# Binder design against a Roseburia ubiquitin-like domain-containing protein

Target sequence: MEEKVVVEFINDMKQTHVDLEIPLEITANDLVLALNEAYGLGMDTDNIFSCYLVAENPIAFLRGNKTLKEFGIRNGSYIIYRRA

Starting minibinder: MKKKIKFSLPRIGKRENSKGELVEVIKFSMYVNGKEIIFYTPEPLFSDDKMTEEEFKEWLKEQ

Structure prediction before any mutation:
């Protein structure tokens, strides 16, 4: 059994949002790769350590190889894509 | 370079929103490192007609 939480993914550029059910054991990089692939966000994932998502509840920059659990992501967190 | 992201085919489901209302959503999964991420998009556009995997991916990128 893997621990999963429900979060909202917000594309701030398009002002859209969807709910995601995500396992806490994945890393921030895993999440970036998945969202970039699903939605064609245009992030340069060949340079993955420079790609990030903004989290709220708690506030964090999701990048790198720490897990979402280590960032404190929980039910009701927001994951936000903003163009830099 | 072995890791690839896989999609499940989309299907219509229902999900309670933050106001307690049941809304129709499109449900699909991606697998990253063998872990499942489930997406609940609020666009229930699918008819009973088939949508190919490529058509779905194109539609998704417009969302």
């Amino acid at each position: 059994m893997e621990e999963k939480v429900v979060v909202e993914f917000i594309n701030d550029m398009k002002q859209t949002h969807v709910d995601l059910e995500i396992p806490l054991e994945i890393t921030a990089n895993d999440l970036v790769l998945a969202l970039n692939e699903a939605y064609g966000l245009g992030m340069d994932t060949d340079n993955i350590f420079s790609c990030y998502l903004v989290a709220e509840n708690p506030i964090a920059f999701l990048r790198g190889n720490k897990t979402l659990k280590e960032f404190g992501i929980r039910n009701g967190s927001y994951i936000i894509y903003r163009r830099a | 370079m072995k890791k690839k992201i896989k999609f499940s085919l989309p299907r219509i489901g229902k999900r309670e929103n933050s106001k307690g209302e049941l809304v129709e959503v499109i449900k699909f999964s991606m697998y990253v490192n063998g872990k499942e991420i489930i997406f609940y998009t609020p666009e229930p556009l699918f008819s009973d007609d088939k949508m190919t995997e490529e058509e779905f991916k194109e539609w998704l990128k417009e969302q």

All structures and outcomes here are computed predictions, with no laboratory measurement behind them.

## Between the target's strand and helix

What follows for binding from the binder substitutions Phe39 to Trp and Leu60 to Phe? Both original residues rest against target Ala38 and Tyr39, and Phe39 also meets target Leu20 and Leu35.

Predicted binding is reduced, so the starting design remains the running best. The mutant cannot be placed reliably on the target. Two enlarged side chains may crowd the same patch.

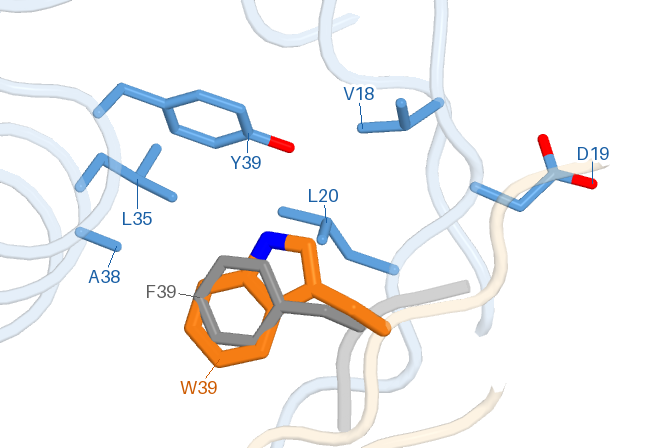
Binder Phe39 to Trp, with the old side chain gray, the new one orange, and target residues including Leu20, Leu35 and Tyr39 blue. The close-ups each come from a single predicted structure, whose polar contacts are dashed; the text counts only contacts that most of the models share.

Is Thr41 to Gln a help, a hindrance or neither? Binder Thr41 only grazes target Val18.

It is a predicted help and is carried forward. Gln41 forms a hydrogen bond with target Tyr39, probably because its longer side chain brings an amide within reach.

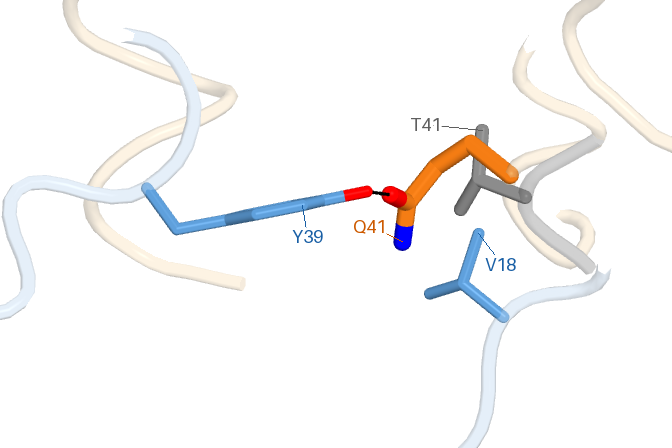
Binder Thr41 to Gln beside target Val18 and Tyr39.

Where does a mutant with Met30 to Gly and Leu60 to Val rank? Binder Met30 contacts target Ala34, Glu37 and Ala38, while Leu60 contacts target Ala38 and Tyr39.

It is predicted to be about level with the running best and is set aside. Both shortened residues let go of the target. New contacts elsewhere, including binder Ile5 with target Ala34 and binder Leu45 with target Thr16, may compensate.

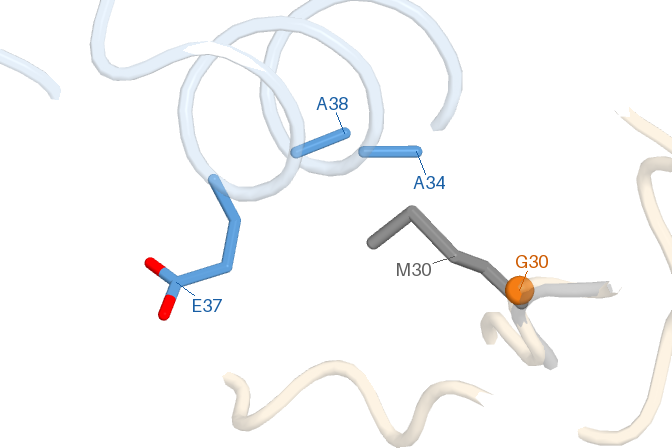
Binder Met30 to Gly beside target Ala34, Glu37 and Ala38.

What happens with Asn33 to Asp, Phe39 to Leu, Leu60 to Gln and Glu62 to Asp? Binder Asn33 hydrogen-bonds to target Asp30, Phe39 and Leu60 cover the patch around target Ala38, and Glu62 brushes target Lys14.

Modelled binding weakens, and no dependable arrangement emerges. An acid facing target Asp30 and poorer hydrophobic cover are both plausible causes.

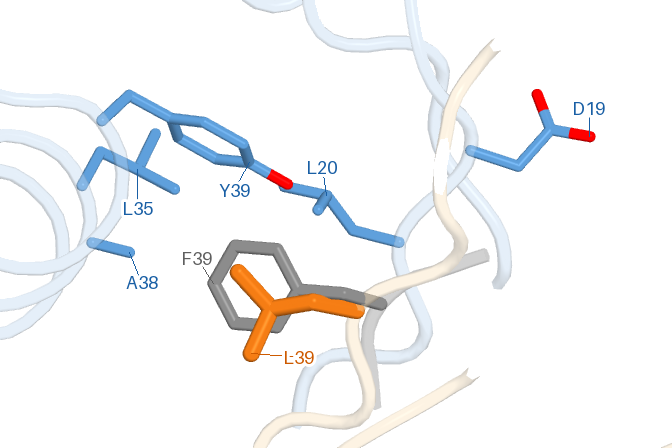
Binder Phe39 to Leu beside target Leu20, Leu35, Ala38 and Tyr39.

Does pairing Phe39 to Leu with Leu60 to Phe make the binder less effective? Both replaced residues lean on target Ala38 and Tyr39.

Yes, it is predicted to be less effective. Its placement is again uncertain, leaving no contacts to explain the loss or single out either substitution.

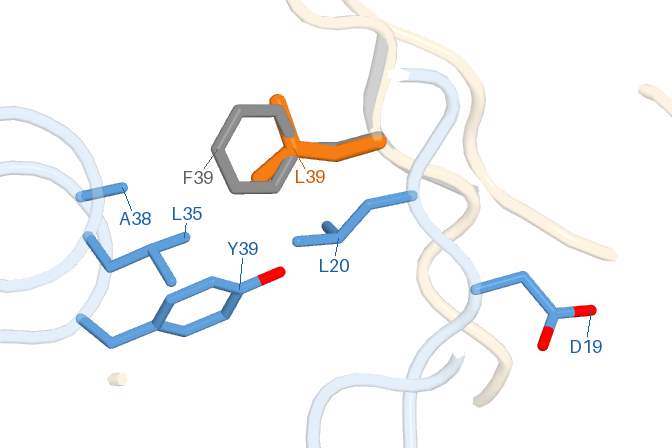
Binder Phe39 to Leu with target Asp19, Leu20, Leu35, Ala38 and Tyr39.

## Along the paired strands

What is the net effect of Ile5 to Met, Lys35 to Glu and Glu36 to Ala? Binder Ile5 meets target Leu33 and Glu37, Lys35 meets target Pro23 and Ile26, and Glu36 makes a salt bridge and a backbone hydrogen bond with target Lys4.

Predicted binding is essentially unaltered, and the running best stands. Met5 adds target Ala34, Glu35 sits near the like charges of target Glu2 and Glu25, and Ala36 gives up the bonds to target Lys4. Either these charges matter little or the added packing offsets them.

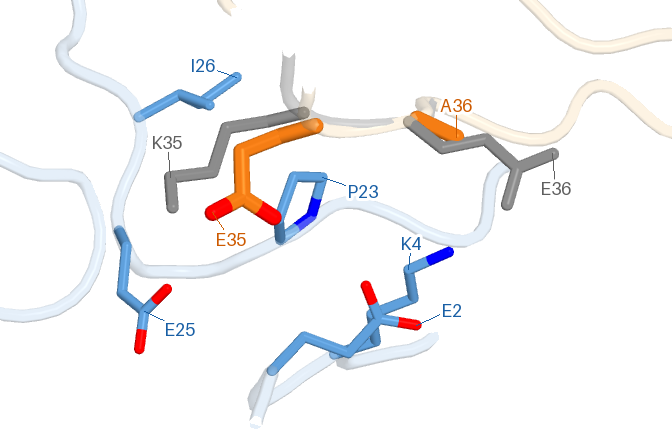
Binder Lys35 to Glu and Glu36 to Ala near target Glu2, Lys4 and Glu25.

Do Arg15 to His and Phe39 to Val help, hinder or do neither? Binder Arg15 forms a salt bridge with target Asp19, while Phe39 spans target Leu20, Leu35, Ala38 and Tyr39.

Together they help in the prediction, and both are kept. His15 hydrogen-bonds to target Asp19, and Val39 retains only target Leu20. Valine's preference for strands may suit this site, though the gain could come from either substitution.

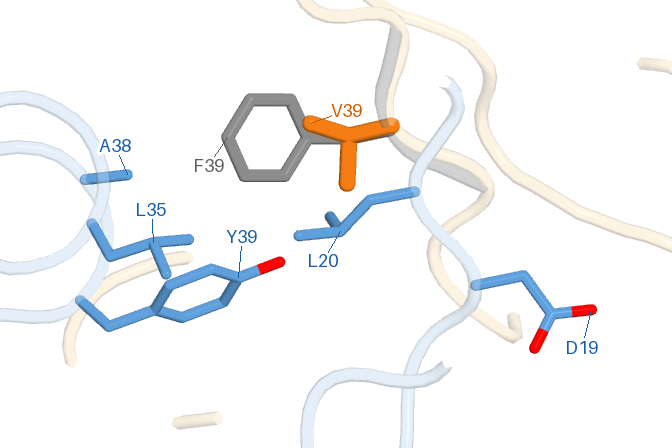
Binder Phe39 to Val beside target Leu20, Leu35, Ala38 and Tyr39.

How does a mutant with His15 to Lys, Tyr40 to Arg, Leu60 to Val and Gln63 to Tyr compare? Binder His15 and Tyr40 both lie against target Asp19, and Tyr40 hydrogen-bonds to target Glu21. Leu60 covers target Ala38 and Tyr39, and Gln63 skims target Lys14 and Thr16.

Its computed binding falls below the running best. Lys15 and Arg40 form salt bridges with target Asp19 and Glu21 respectively, while Val60 and Tyr63 hold nothing consistently. The ion pairs probably fail to repay the lost packing.

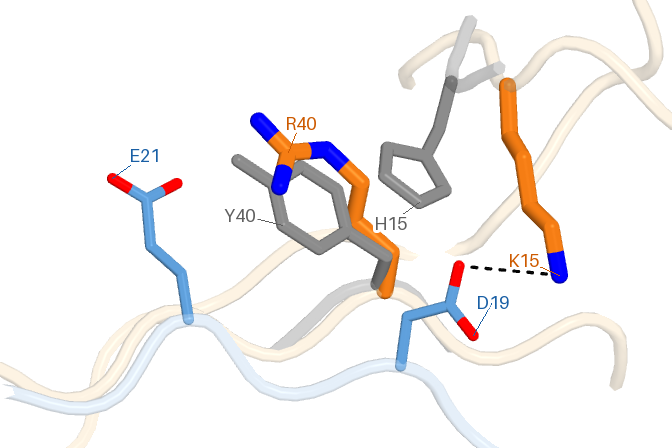
Binder Tyr40 to Arg and His15 to Lys beside target Asp19 and Glu21.

## The binder's loops and the target's helix face

What becomes of binding with Lys3 to Phe, Ile37 to Tyr and Pro42 to Glu? Binder Lys3 touches target Leu33, Ile37 touches target Ile22 and Ile26, and Pro42 touches target Val18.

It is predicted to improve, making this the running best. Phe3 spreads over target Leu33, Ala34 and Glu37, Tyr37 adds target Pro23, Leu31 and Ala34, and Glu42 merely brushes target His17. Broader cover of the helix is a likely reason.

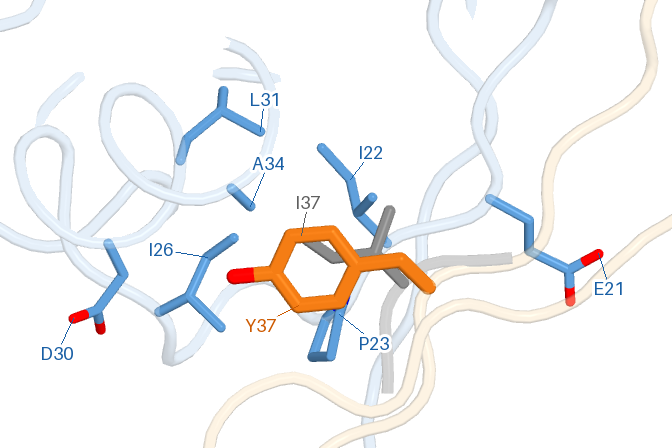
Binder Ile37 to Tyr among target Ile22, Pro23, Ile26, Leu31 and Ala34.

Is the binder less effective with Met1 to Gln, Ser18 to Leu, Tyr37 to Ile and Glu62 to Gln? Binder Met1 has no lasting partner, Ser18 grazes target Glu8, Tyr37 reaches from target Ile22 to the helix, and Glu62 grazes target Lys14.

No, it is predicted to be more effective, and all four substitutions stay. Leu18 reaches target Val6, Val7 and Gly76, Ile37 settles against target Leu20, Ile22 and Ile26, and the glutamines add no contacts. The new hydrophobic patch may explain the gain, although Leu18 is not tested alone.

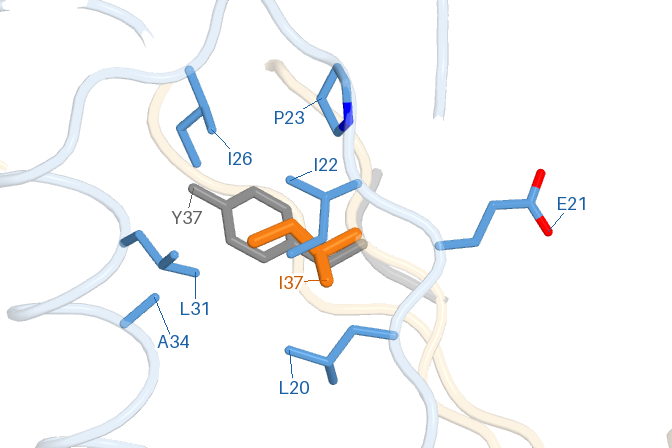
Binder Tyr37 to Ile among target Leu20, Ile22 and Ile26.

What consequence do Phe3 to Tyr, Phe7 to Ile, Val23 to Glu and Lys57 to Glu have? Binder Phe3 covers target Asp30, Leu33 and Ala34. Phe7 contacts target Glu37 and Ala38, which Lys57 skims, and Val23 has no regular partner.

Predicted binding is greatly reduced. Ile7 keeps the same partners, but Tyr3 disengages and neither glutamate holds the target. Lost cover at position 3 and added negative charge facing an acidic helix may both contribute.

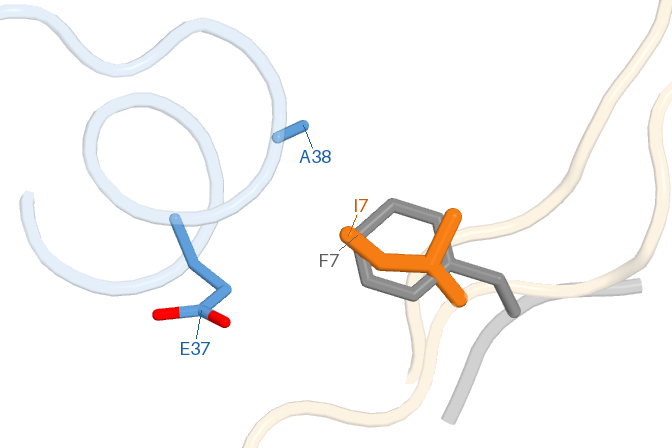
Binder Phe7 to Ile beside target Glu37 and Ala38.

Are Ile5 to Val and Asn17 to Val a help, a hindrance or neither? Binder Ile5 lies against target Ala34 and Glu37, and Asn17 lightly touches target Asp19.

They are predicted to be a large hindrance. Both valines keep those partners, yet binder Phe3 loses target Asp30 and Ala34, and binder Val32 loses target Ile26. The binder may sit differently, but the contacts hardly explain so large a drop.

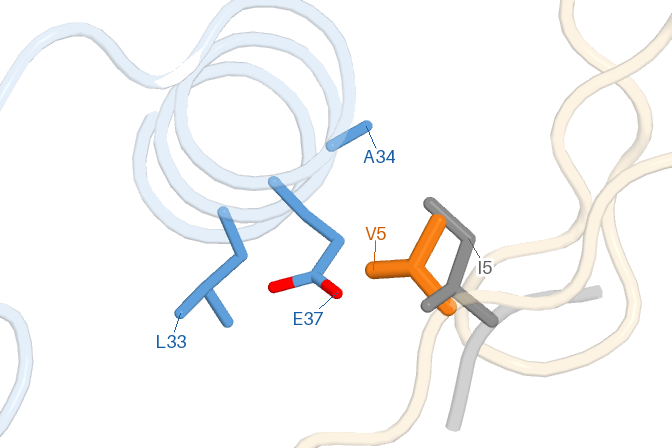
Binder Ile5 to Val beside target Leu33, Ala34 and Glu37.

## Around target Glu21 and Lys4

Where do Phe3 to Tyr, Ile38 to Lys and Glu42 to Pro place the design? Binder Phe3 covers the target helix, Ile38 rests on target Glu21 and pairs with its backbone, and Glu42 brushes target His17.

The prediction puts it below the running best. Tyr3 hydrogen-bonds to target Asp30 but loses target Ala34, Lys38 keeps target Glu21, and Pro42 meets target Val18. Poorer packing on the helix may be part of the cost.

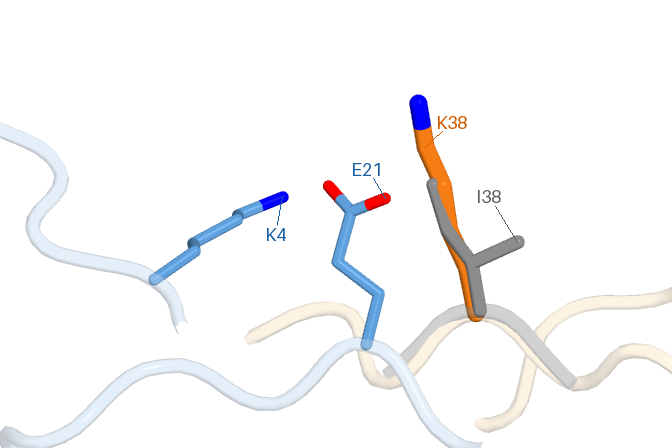
Binder Ile38 to Lys beside target Lys4 and Glu21.

What happens with Lys6 to Arg and Ile38 to Lys? Binder Lys6 makes no persistent contact, while Ile38 lies along target Glu21.

Binding is expected to weaken. Lys38 preserves the backbone pairing but comes close to target Lys4, where like charges may repel. Binder Phe3 also loses part of its hold on the helix.

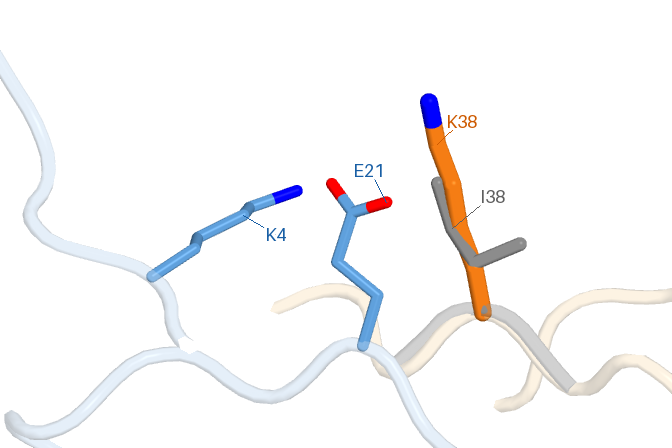
Binder Ile38 to Lys with target Lys4 and Glu21.

Do Glu36 to Ser and Ile37 to Pro leave the binder less effective? Binder Glu36 bonds to target Lys4, and Ile37 nestles against target Leu20, Ile22 and Ile26.

Yes, far less effective in the prediction, with no trustworthy bound structure. Proline lacks a backbone amide hydrogen and fits strands poorly, so it probably distorts the strand that pairs with the target.

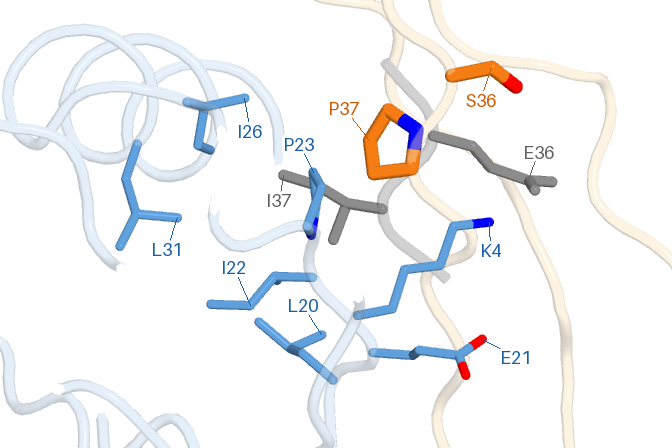
Binder Ile37 to Pro and Glu36 to Ser near target Lys4, Leu20, Ile22 and Ile26.

What does Lys6 to Arg do by itself? Binder Lys6 has no stable partner on the target.

Predicted binding is about unchanged, and the substitution is not kept. Arg6 finds no partner either, which points to Ile38 to Lys as the cause of the loss when the two are combined.

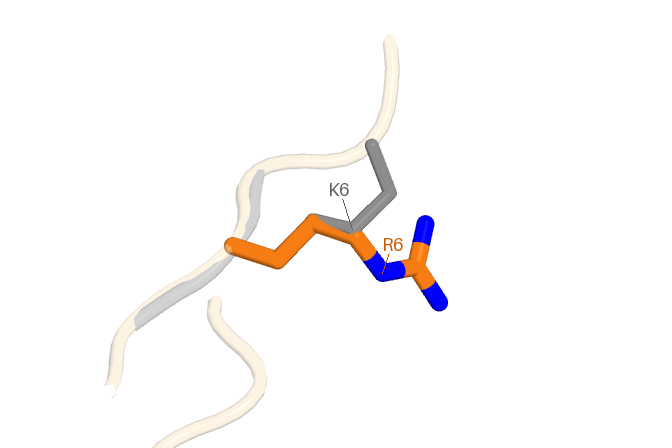
Binder Lys6 to Arg, with no target residue near enough to draw.

What is the verdict on Phe7 to Ile, Met30 to Ile and Ile38 to Lys? Binder Phe7 contacts target Glu37 and Ala38, Met30 skims target Ala34, Leu35 and Ala38, and Ile38 pairs with target Glu21.

The combination is a predicted hindrance. Ile7 and Lys38 keep their partners and Ile30 presses against target Ala34 and Ala38, but binder Phe3 and Leu18 lose contacts. Lys38 is again a suspect, since every mutant carrying it fares worse.

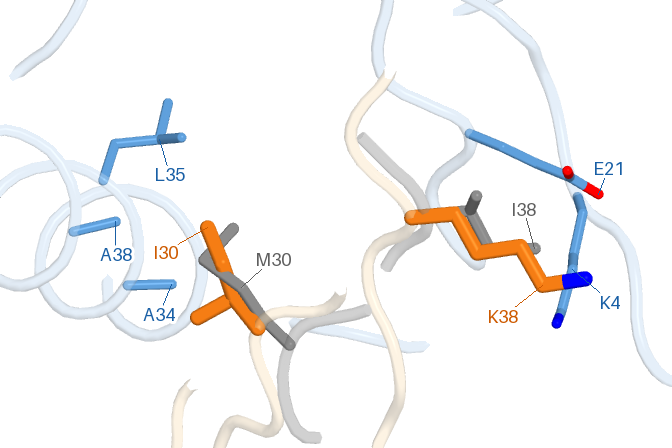
Binder Ile38 to Lys and Met30 to Ile near target Lys4, Glu21, Ala34 and Ala38.

## The whole interface

The best design overall is predicted to bind far better than the start. It carries Met1 to Gln, Lys3 to Phe, Arg15 to His, Ser18 to Leu, Phe39 to Val, Thr41 to Gln, Pro42 to Glu and Glu62 to Gln.

Final sequence: QKFKIKFSLPRIGKHENLKGELVEVIKFSMYVNGKEIIVYQEEPLFSDDKMTEEEFKEWLKQQ

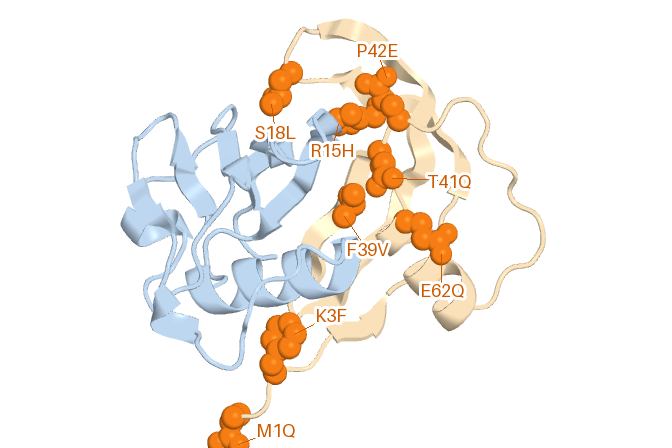
The final complex, with the target pale blue, the binder pale orange and side chains that differ from the start as orange spheres.

The predictions favor an intact binder strand in which Ile38 and Tyr40 pair with the backbone of target Glu21 and Asp19. Along it, they favor hydrophobic Ile37 and Val39 against target Val18, Leu20, Ile22 and Ile26, and a glutamine at 41 reaching target Tyr39. That glutamine is the only gain traced to a single substitution.

Around the strand, the favored binder covers the target helix with nonpolar Phe3, Ile5, Phe7, Val32 and Leu60. Its His15 offers a hydrogen bond to target Asp19, and its Leu18 extends the interface to target Val6, Val7 and Gly76.

The predictions argue against proline at binder position 37 and lysine at 38. With less certainty, they also disfavor tyrosine at 3, phenylalanine at 60, valines at 5 and 17 together, and trading close packing for salt bridges.